# Antibody variants against a PTS EIIB domain

The target was a PTS EIIB type-2 domain-containing protein from the Terrabacteria group.

Target sequence: MKKIVIACGAGLATSSMVKDKVEAILKQKGIAFQTVQCTLTEVDNYDGSVDLIITTMRVRKKYHSPVLSGSAYLSGVNEDEVTAKMLEILQG

Starting antibody Fv, numbered sequentially along each chain: VH: EVQLVQSGAEVKKPGESLKISCKGSGYNFTKNDIGWVRQMPGKGLEWMGLIEPFSLFAEYSPSFQGQVTISADKSITTAYLQWSSLKASDTAMYYCARFNEEETDAYDSWGQGTLVTVSS VL: DIVMTQTPLSSPVTLGQPASISCRSSQSLEHSKGTYLLSWLQQRPGQPPRLLIYEASNRFSGVPDRFSGSGAGTDFTLKISRVEAEDVGVYYCMQTYGITDTFGGGTKVEIK

Predicted structure:
């Protein structure tokens, strides 16, 4: 079971779009997962206890859990490379 | 060596469009964001926003959201700042700068600046 | 946006004497323990800005050792131990911690 946080700064629409794309990819790859959407201020509650934090905006604070930018999923550019990085982190 | 070379000075009239450029070299363009900074005559520095060349996703200062478009073309390692309709108040020096996430977490290389003059 | 407040606005200094510039942020800039995303830039007359100090206290490559940065949390200082003629210009603090990046208002250093 892989635990993933999807963090937003402002609206839930952008993080929901990223969440939907991430979940679809993981389902297709047969990876068991649990996702949580939260705000940037709430990320600290999950840091160190999840396998991956995906951000929908720029984040400069360092976390114990791995961090990946989901901006490619918002723009539609280089989604495959971000997906490869995500799978590398989750499958080791 | 890291270099950012900007397009030349522009003299425009209100209502005209403009696209200025910033060509990066000497580093991995897709791994480093490019920010745009405005300096009005005799004034301080203002961060306008940045482009992530990897994703082509742009972030904007609230003051500039909807006022300009920031973009990039990865194939020629070039970032752009664009106005659809210039105003006289857009008269300023515009700088691009590379954000070095890997080493400094700061803008550690700067373009020479592009002077934009907007007058009737 | 994180508000950056610089003092003084102007710092006339006798050649060879020290200068000190203060920068205060509206919130902590700590990106990891002991590391703050605060930089200092120098803009000489007619030139683009250049990086002097990153992460509050690290001198960037090629910057003379008379420049030093210090501070933590929300309070930061740039010091020039012995001002030279080439140090004339405007100095800006800048935070790169937040969603948006912001500058201080600038401090003009000039020789009196």

All structures and binding outcomes here were predictions drawn from modeled interfaces, not measurements.

## Heavy-chain Phe57Met

Heavy-chain Phe57Met left predicted binding about the same, so the starting design remained the current lead. The CDR-H2 phenylalanine had rested against target Ser71 and Leu74, whereas methionine lay against Ser71 and Ser75. A flexible hydrophobic side chain apparently covered this helical patch about as well as a ring.

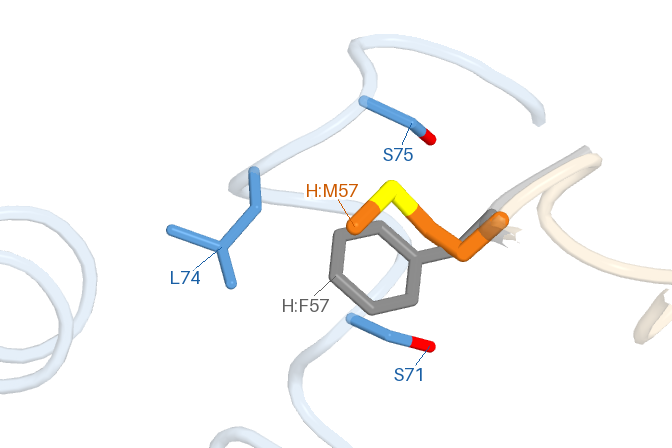
Heavy-chain Phe57Met near target Ser71, Leu74 and Ser75, with the old side chain gray, the new one orange and target residues blue. These views use one predicted model apiece and draw its polar contacts as dashes; a bond that most other predictions lack is treated as absent in the text.

## Heavy-chain Leu50His

Heavy-chain Leu50His gave stronger predicted binding and became the current lead. Both side chains touched target Arg58, but in the variant heavy-chain Glu59 also leaned on that arginine, and light-chain Thr100 formed a backbone hydrogen bond with it. A flat, polar ring may have suited this charged neighborhood better than leucine.

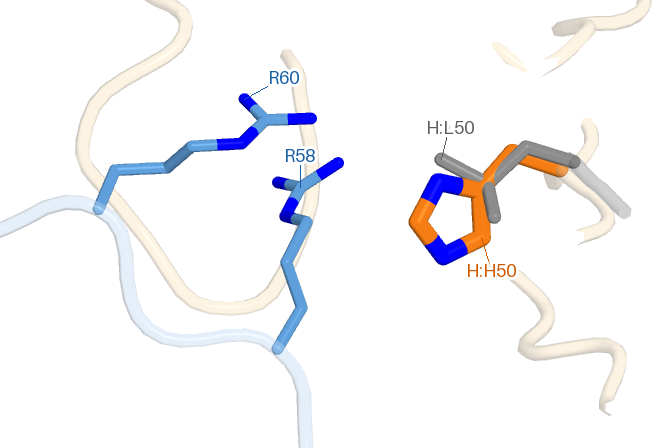
Heavy-chain Leu50His beside target Arg58 and Arg60.

## Light-chain His31Arg/Thr96Val

With light-chain His31Arg/Thr96Val, predicted binding was stronger, and both mutations were carried forward. In CDR-L1, arginine exchanged histidine's hydrogen bond to the target Arg60 backbone for packing against that residue. It kept contact with target Lys61 and Lys62 and a backbone hydrogen bond to Lys62, despite that lysine's like charge. In CDR-L3, valine preserved threonine's backbone hydrogen bond to target Arg60. Neither mutation could be credited alone.

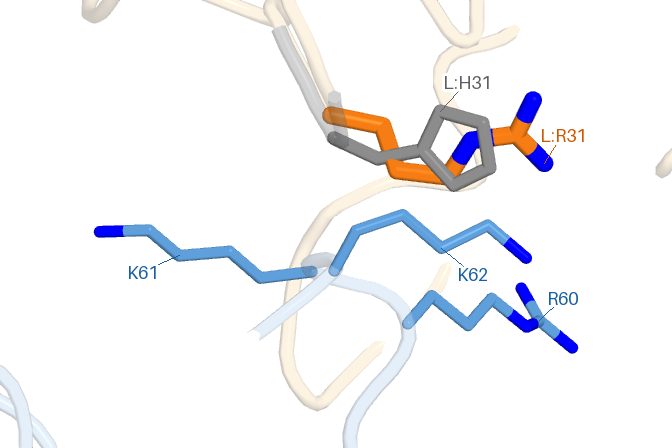
Light-chain His31Arg with target Arg60, Lys61 and Lys62.

## Light-chain Val96Gln/Gly98Glu

Light-chain Val96Gln/Gly98Glu made predicted binding far weaker and was dropped. Glutamine retained the backbone hydrogen bond to target Arg60, but light-chain positions 98 and 99 lost theirs to target Arg58. That arginine instead formed salt bridges with heavy-chain Asp33 and Glu101. Glycine permits backbone shapes that other residues resist, so its replacement may have distorted CDR-L3, although glutamine could also have contributed.

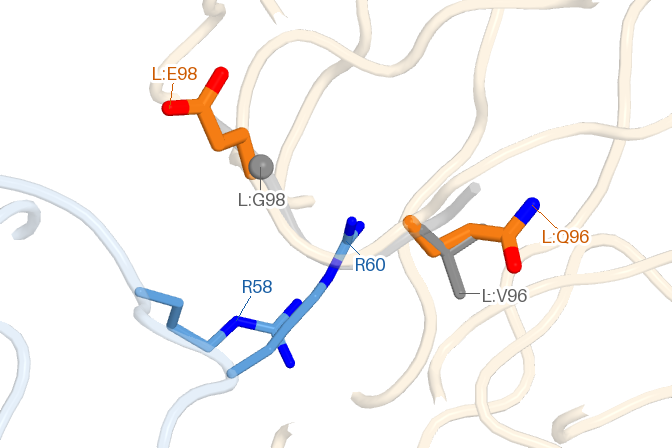
Light-chain Val96Gln/Gly98Glu near target Arg58 and Arg60.

## Light-chain Thr100Arg

For light-chain Thr100Arg, predicted binding was weaker, and the current lead stood. Threonine and arginine each only grazed target Arg58, so the contacts did not explain the result. Added positive charge near that arginine was one possible cause.

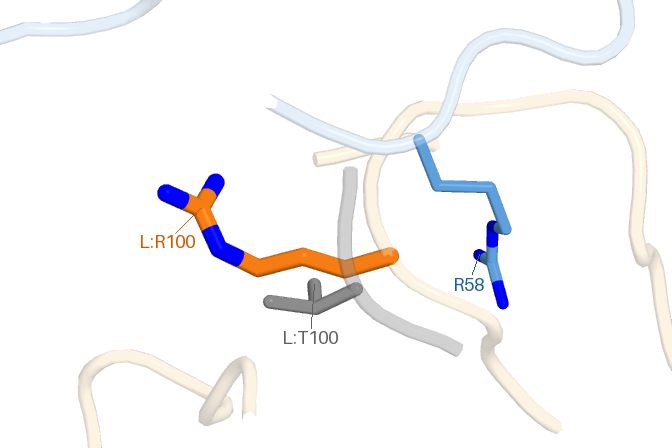
Light-chain Thr100Arg beside target Arg58.

## Heavy-chain Phe99Asp

Heavy-chain Phe99Asp weakened predicted binding and was not kept. The CDR-H3 ring had lain against target Arg60, while aspartate formed salt bridges with target Arg58 and Arg60. Heavy-chain Asp33 and Asp105 gained salt bridges too, but backbone hydrogen bonds linking those arginines to light-chain Val96 and Gly98 and heavy-chain Glu59 disappeared. Charged groups pay a price for shedding water, and the new pairs seemingly could not offset the lost packing and hydrogen bonds.

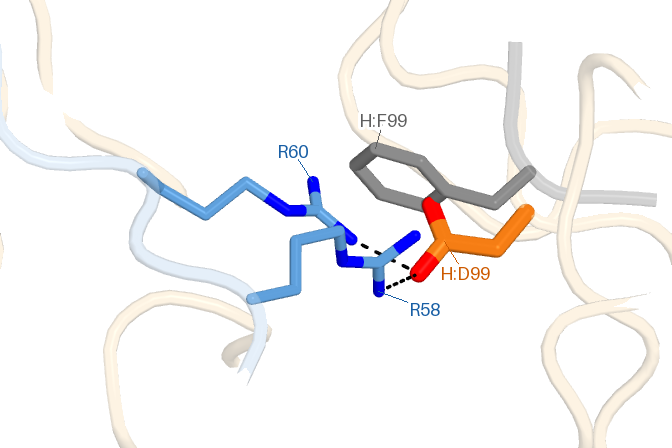
Heavy-chain Phe99Asp with target Arg58 and Arg60.

## Light-chain Arg31Leu

Light-chain Arg31Leu had far weaker predicted binding than the current lead, so arginine stayed. Leucine still touched target Lys61 and Lys62 but lost the Arg60 contact and the backbone hydrogen bond to Lys62. Light-chain Ser32 and Leu37 also lost their target contacts. Removing the like charge apparently mattered less than keeping CDR-L1 seated.

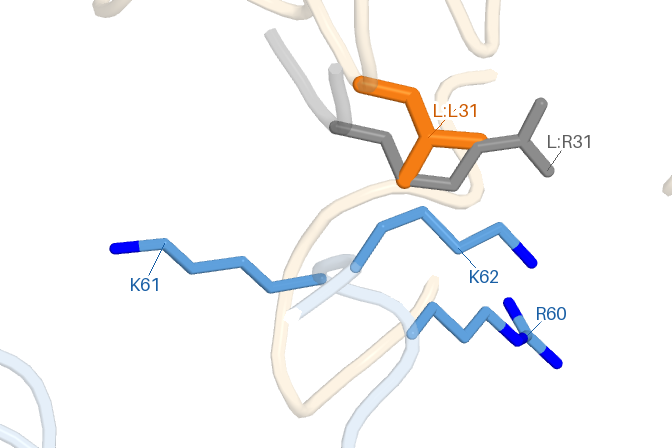
Light-chain Arg31Leu near target Arg60, Lys61 and Lys62.

## Heavy-chain Glu59Val

After heavy-chain Glu59Val, predicted binding was weaker, and the variant was set aside. Glutamate had rested on target Met57 and hydrogen-bonded to the Arg58 backbone. Valine, short and nonpolar, only brushed Met57 and could not make that bond. Light-chain Gly98 and Ile99 also lost their backbone hydrogen bonds to target Arg58, and new salt bridges from heavy-chain Asp33 did not appear to compensate.

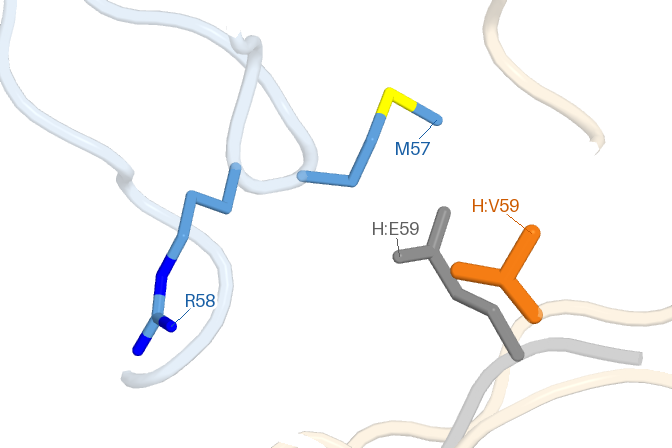
Heavy-chain Glu59Val beside target Met57 and Arg58.

## Heavy-chain His50Leu/light-chain Val96Thr

Heavy-chain His50Leu/light-chain Val96Thr restored two starting residues and gave weaker predicted binding, leaving the current lead unchanged. Leucine still met target Arg58, and threonine kept the backbone hydrogen bond to target Arg60, so the contacts offered no explanation. The result agreed with the earlier gain from heavy-chain His50 but did not isolate the role of light-chain Val96.

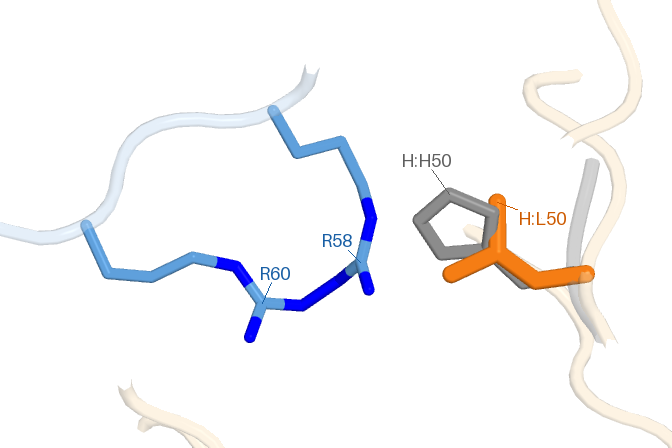
Heavy-chain His50Leu with target Arg58 and Arg60.

## Light-chain Gly98Asp/Thr100Trp

With light-chain Gly98Asp/Thr100Trp, predicted binding became far weaker, and neither mutation was retained. Aspartate lost glycine's backbone hydrogen bond to target Arg58 and only skimmed Arg58 and Arg60. Tryptophan found no lasting contact where threonine had made a marginal one, and heavy-chain Glu59 lost its hydrogen bond to target Arg58. This again suggested a need for glycine, though the bulky tryptophan may have shared responsibility.

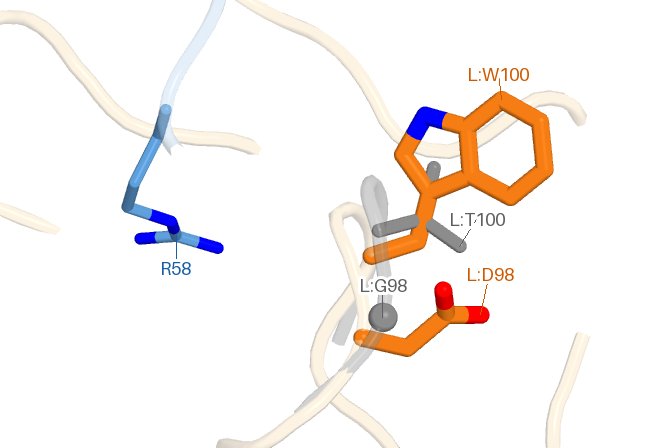
Light-chain Gly98Asp/Thr100Trp near target Arg58.

## Light-chain Ser32Asp/Tyr97Leu

Light-chain Ser32Asp/Tyr97Leu strengthened predicted binding and became the current lead. Aspartate lay against target Lys62 and leucine against target Lys61, as their predecessors had. Heavy-chain Glu59 regained packing with target Arg58, while light-chain Leu37 lost contact with target Arg60. Aspartate may have complemented the lysine's charge without forming a salt bridge, or leucine may have fitted better, but their effects were not separated.

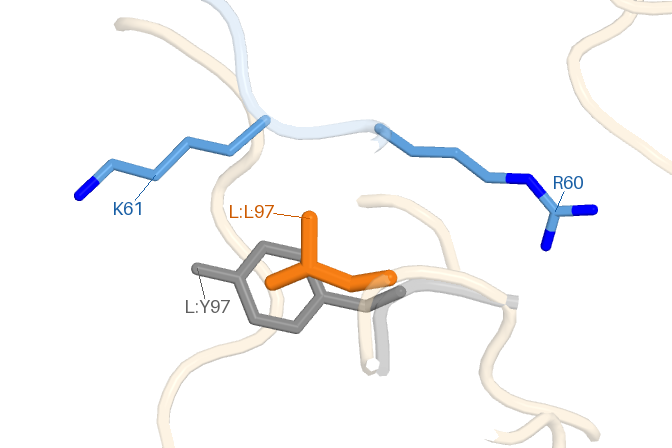
Light-chain Tyr97Leu beside target Arg60 and Lys61.

## Light-chain Val96Asp/Asp101Ile

Light-chain Val96Asp/Asp101Ile produced far weaker predicted binding and was discarded. Light-chain Asp101 had formed salt bridges with target Arg58 and Arg60, whereas isoleucine made no persistent contact. The new aspartate hardly reached target Arg60 and lacked valine's backbone hydrogen bond. The loop's net charge was unchanged, which suggested that placement mattered, though either mutation could have driven the loss.

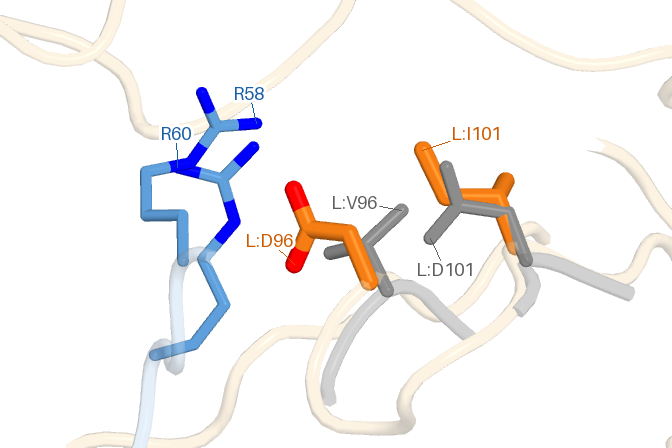
Light-chain Val96Asp/Asp101Ile with target Arg58 and Arg60.

## Light-chain Leu97Asp

For light-chain Leu97Asp, predicted binding was far weaker, so leucine was kept. Leucine had leaned on target Lys61, but aspartate held no stable contact despite its opposite charge. Target Lys62 also lost its backbone hydrogen bond with light-chain Arg31 and its contact with light-chain Asp32. Tyrosine and leucine had probably both supplied nonpolar surface for the hydrocarbon stem of target Lys61.

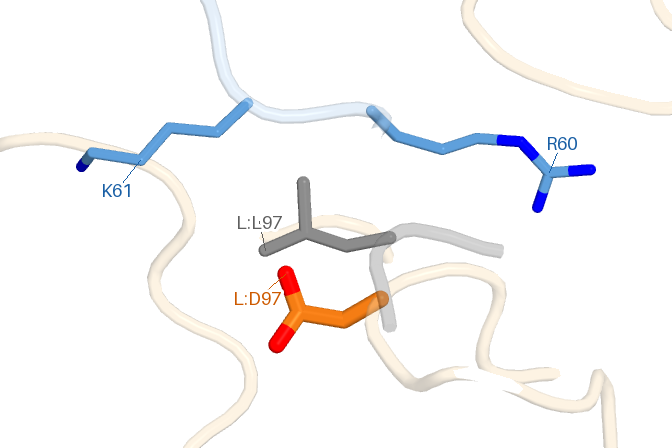
Light-chain Leu97Asp near target Arg60 and Lys61.

## Heavy-chain Glu52Arg/light-chain Asp101Phe

Heavy-chain Glu52Arg/light-chain Asp101Phe left predicted binding far weaker, and the current lead held. The variant could not be placed reliably on the target, so its contacts were unknown. Glutamate had hydrogen-bonded to target Ser71, and aspartate had paired with target Arg58 and Arg60. Replacing both acids with bulky residues, one positive, plausibly conflicted with this basic surface.

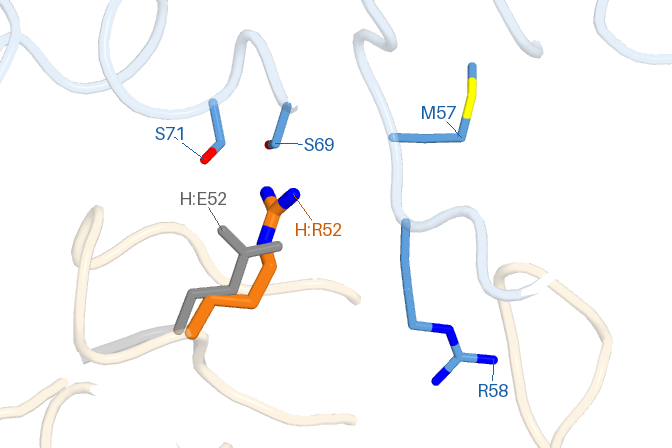
Heavy-chain Glu52Arg laid onto the earlier design's pose, with target Met57, Arg58, Ser69 and Ser71.

## Heavy-chain Asp33Arg/Phe99Tyr

Heavy-chain Asp33Arg/Phe99Tyr gave far weaker predicted binding and was not adopted. Previously, aspartate had grazed target Arg60 and phenylalanine had rested against it. The variant's modeled arrangement was too uncertain to assign new contacts. Charge repulsion from arginine or a poorly accommodated tyrosine hydroxyl could have contributed.

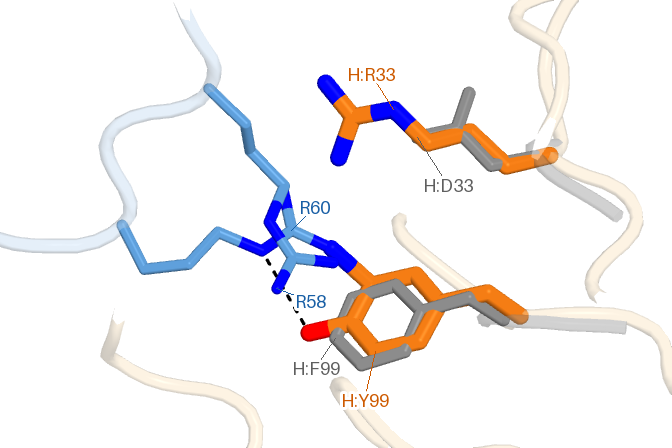
Heavy-chain Asp33Arg/Phe99Tyr with target Arg58 and Arg60.

## The final design and what the predictions favored

The best design combined heavy-chain Leu50His with light-chain His31Arg/Ser32Asp/Thr96Val/Tyr97Leu. Its predicted binding was far stronger than the starting design's, and its interface was modeled with confidence.

Final sequence: VH: EVQLVQSGAEVKKPGESLKISCKGSGYNFTKNDIGWVRQMPGKGLEWMGHIEPFSLFAEYSPSFQGQVTISADKSITTAYLQWSSLKASDTAMYYCARFNEEETDAYDSWGQGTLVTVSS VL: DIVMTQTPLSSPVTLGQPASISCRSSQSLERDKGTYLLSWLQQRPGQPPRLLIYEASNRFSGVPDRFSGSGAGTDFTLKISRVEAEDVGVYYCMQVLGITDTFGGGTKVEIK

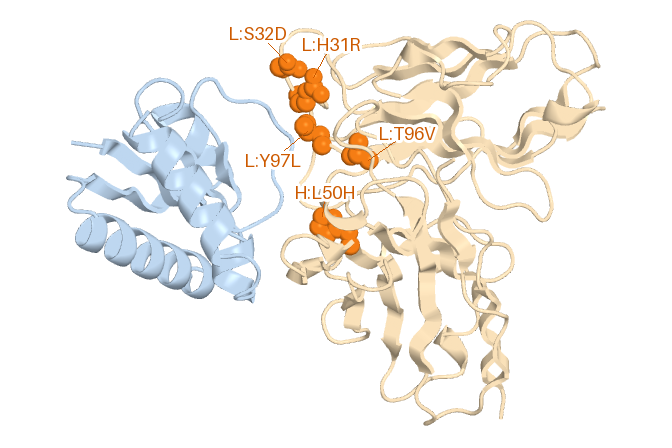
The whole final complex, with the target pale blue, the binder pale orange and side chains that differ from the start as orange spheres.

The predictions favored a close fit to the target's basic loop from Arg58 to Lys62. Around its arginines, they preferred histidine at heavy-chain 50, glutamate at heavy-chain 59 and phenylalanine at heavy-chain 99. Light-chain Asp101 supplied salt bridges, while light-chain 96 and 98 to 100 supplied backbone hydrogen bonds, probably helped by glycine at 98. Along the lysines, the favored light-chain combination was arginine at 31, aspartate at 32 and a hydrophobic side chain at 97.

On the target's neighboring helical surface, heavy-chain Glu52 and Ser55 provided hydrogen bonds, and heavy-chain Phe54, Leu56 and Phe57 provided nonpolar packing, with methionine tolerated at 57.

The predictions disfavored variants that added positive charge near the target's arginines, replaced light-chain Gly98 or Asp101, or traded hydrophobic packing residues for aspartate. Even on this positively charged site, extra salt bridges did not improve predicted binding when packing and backbone hydrogen bonds were lost.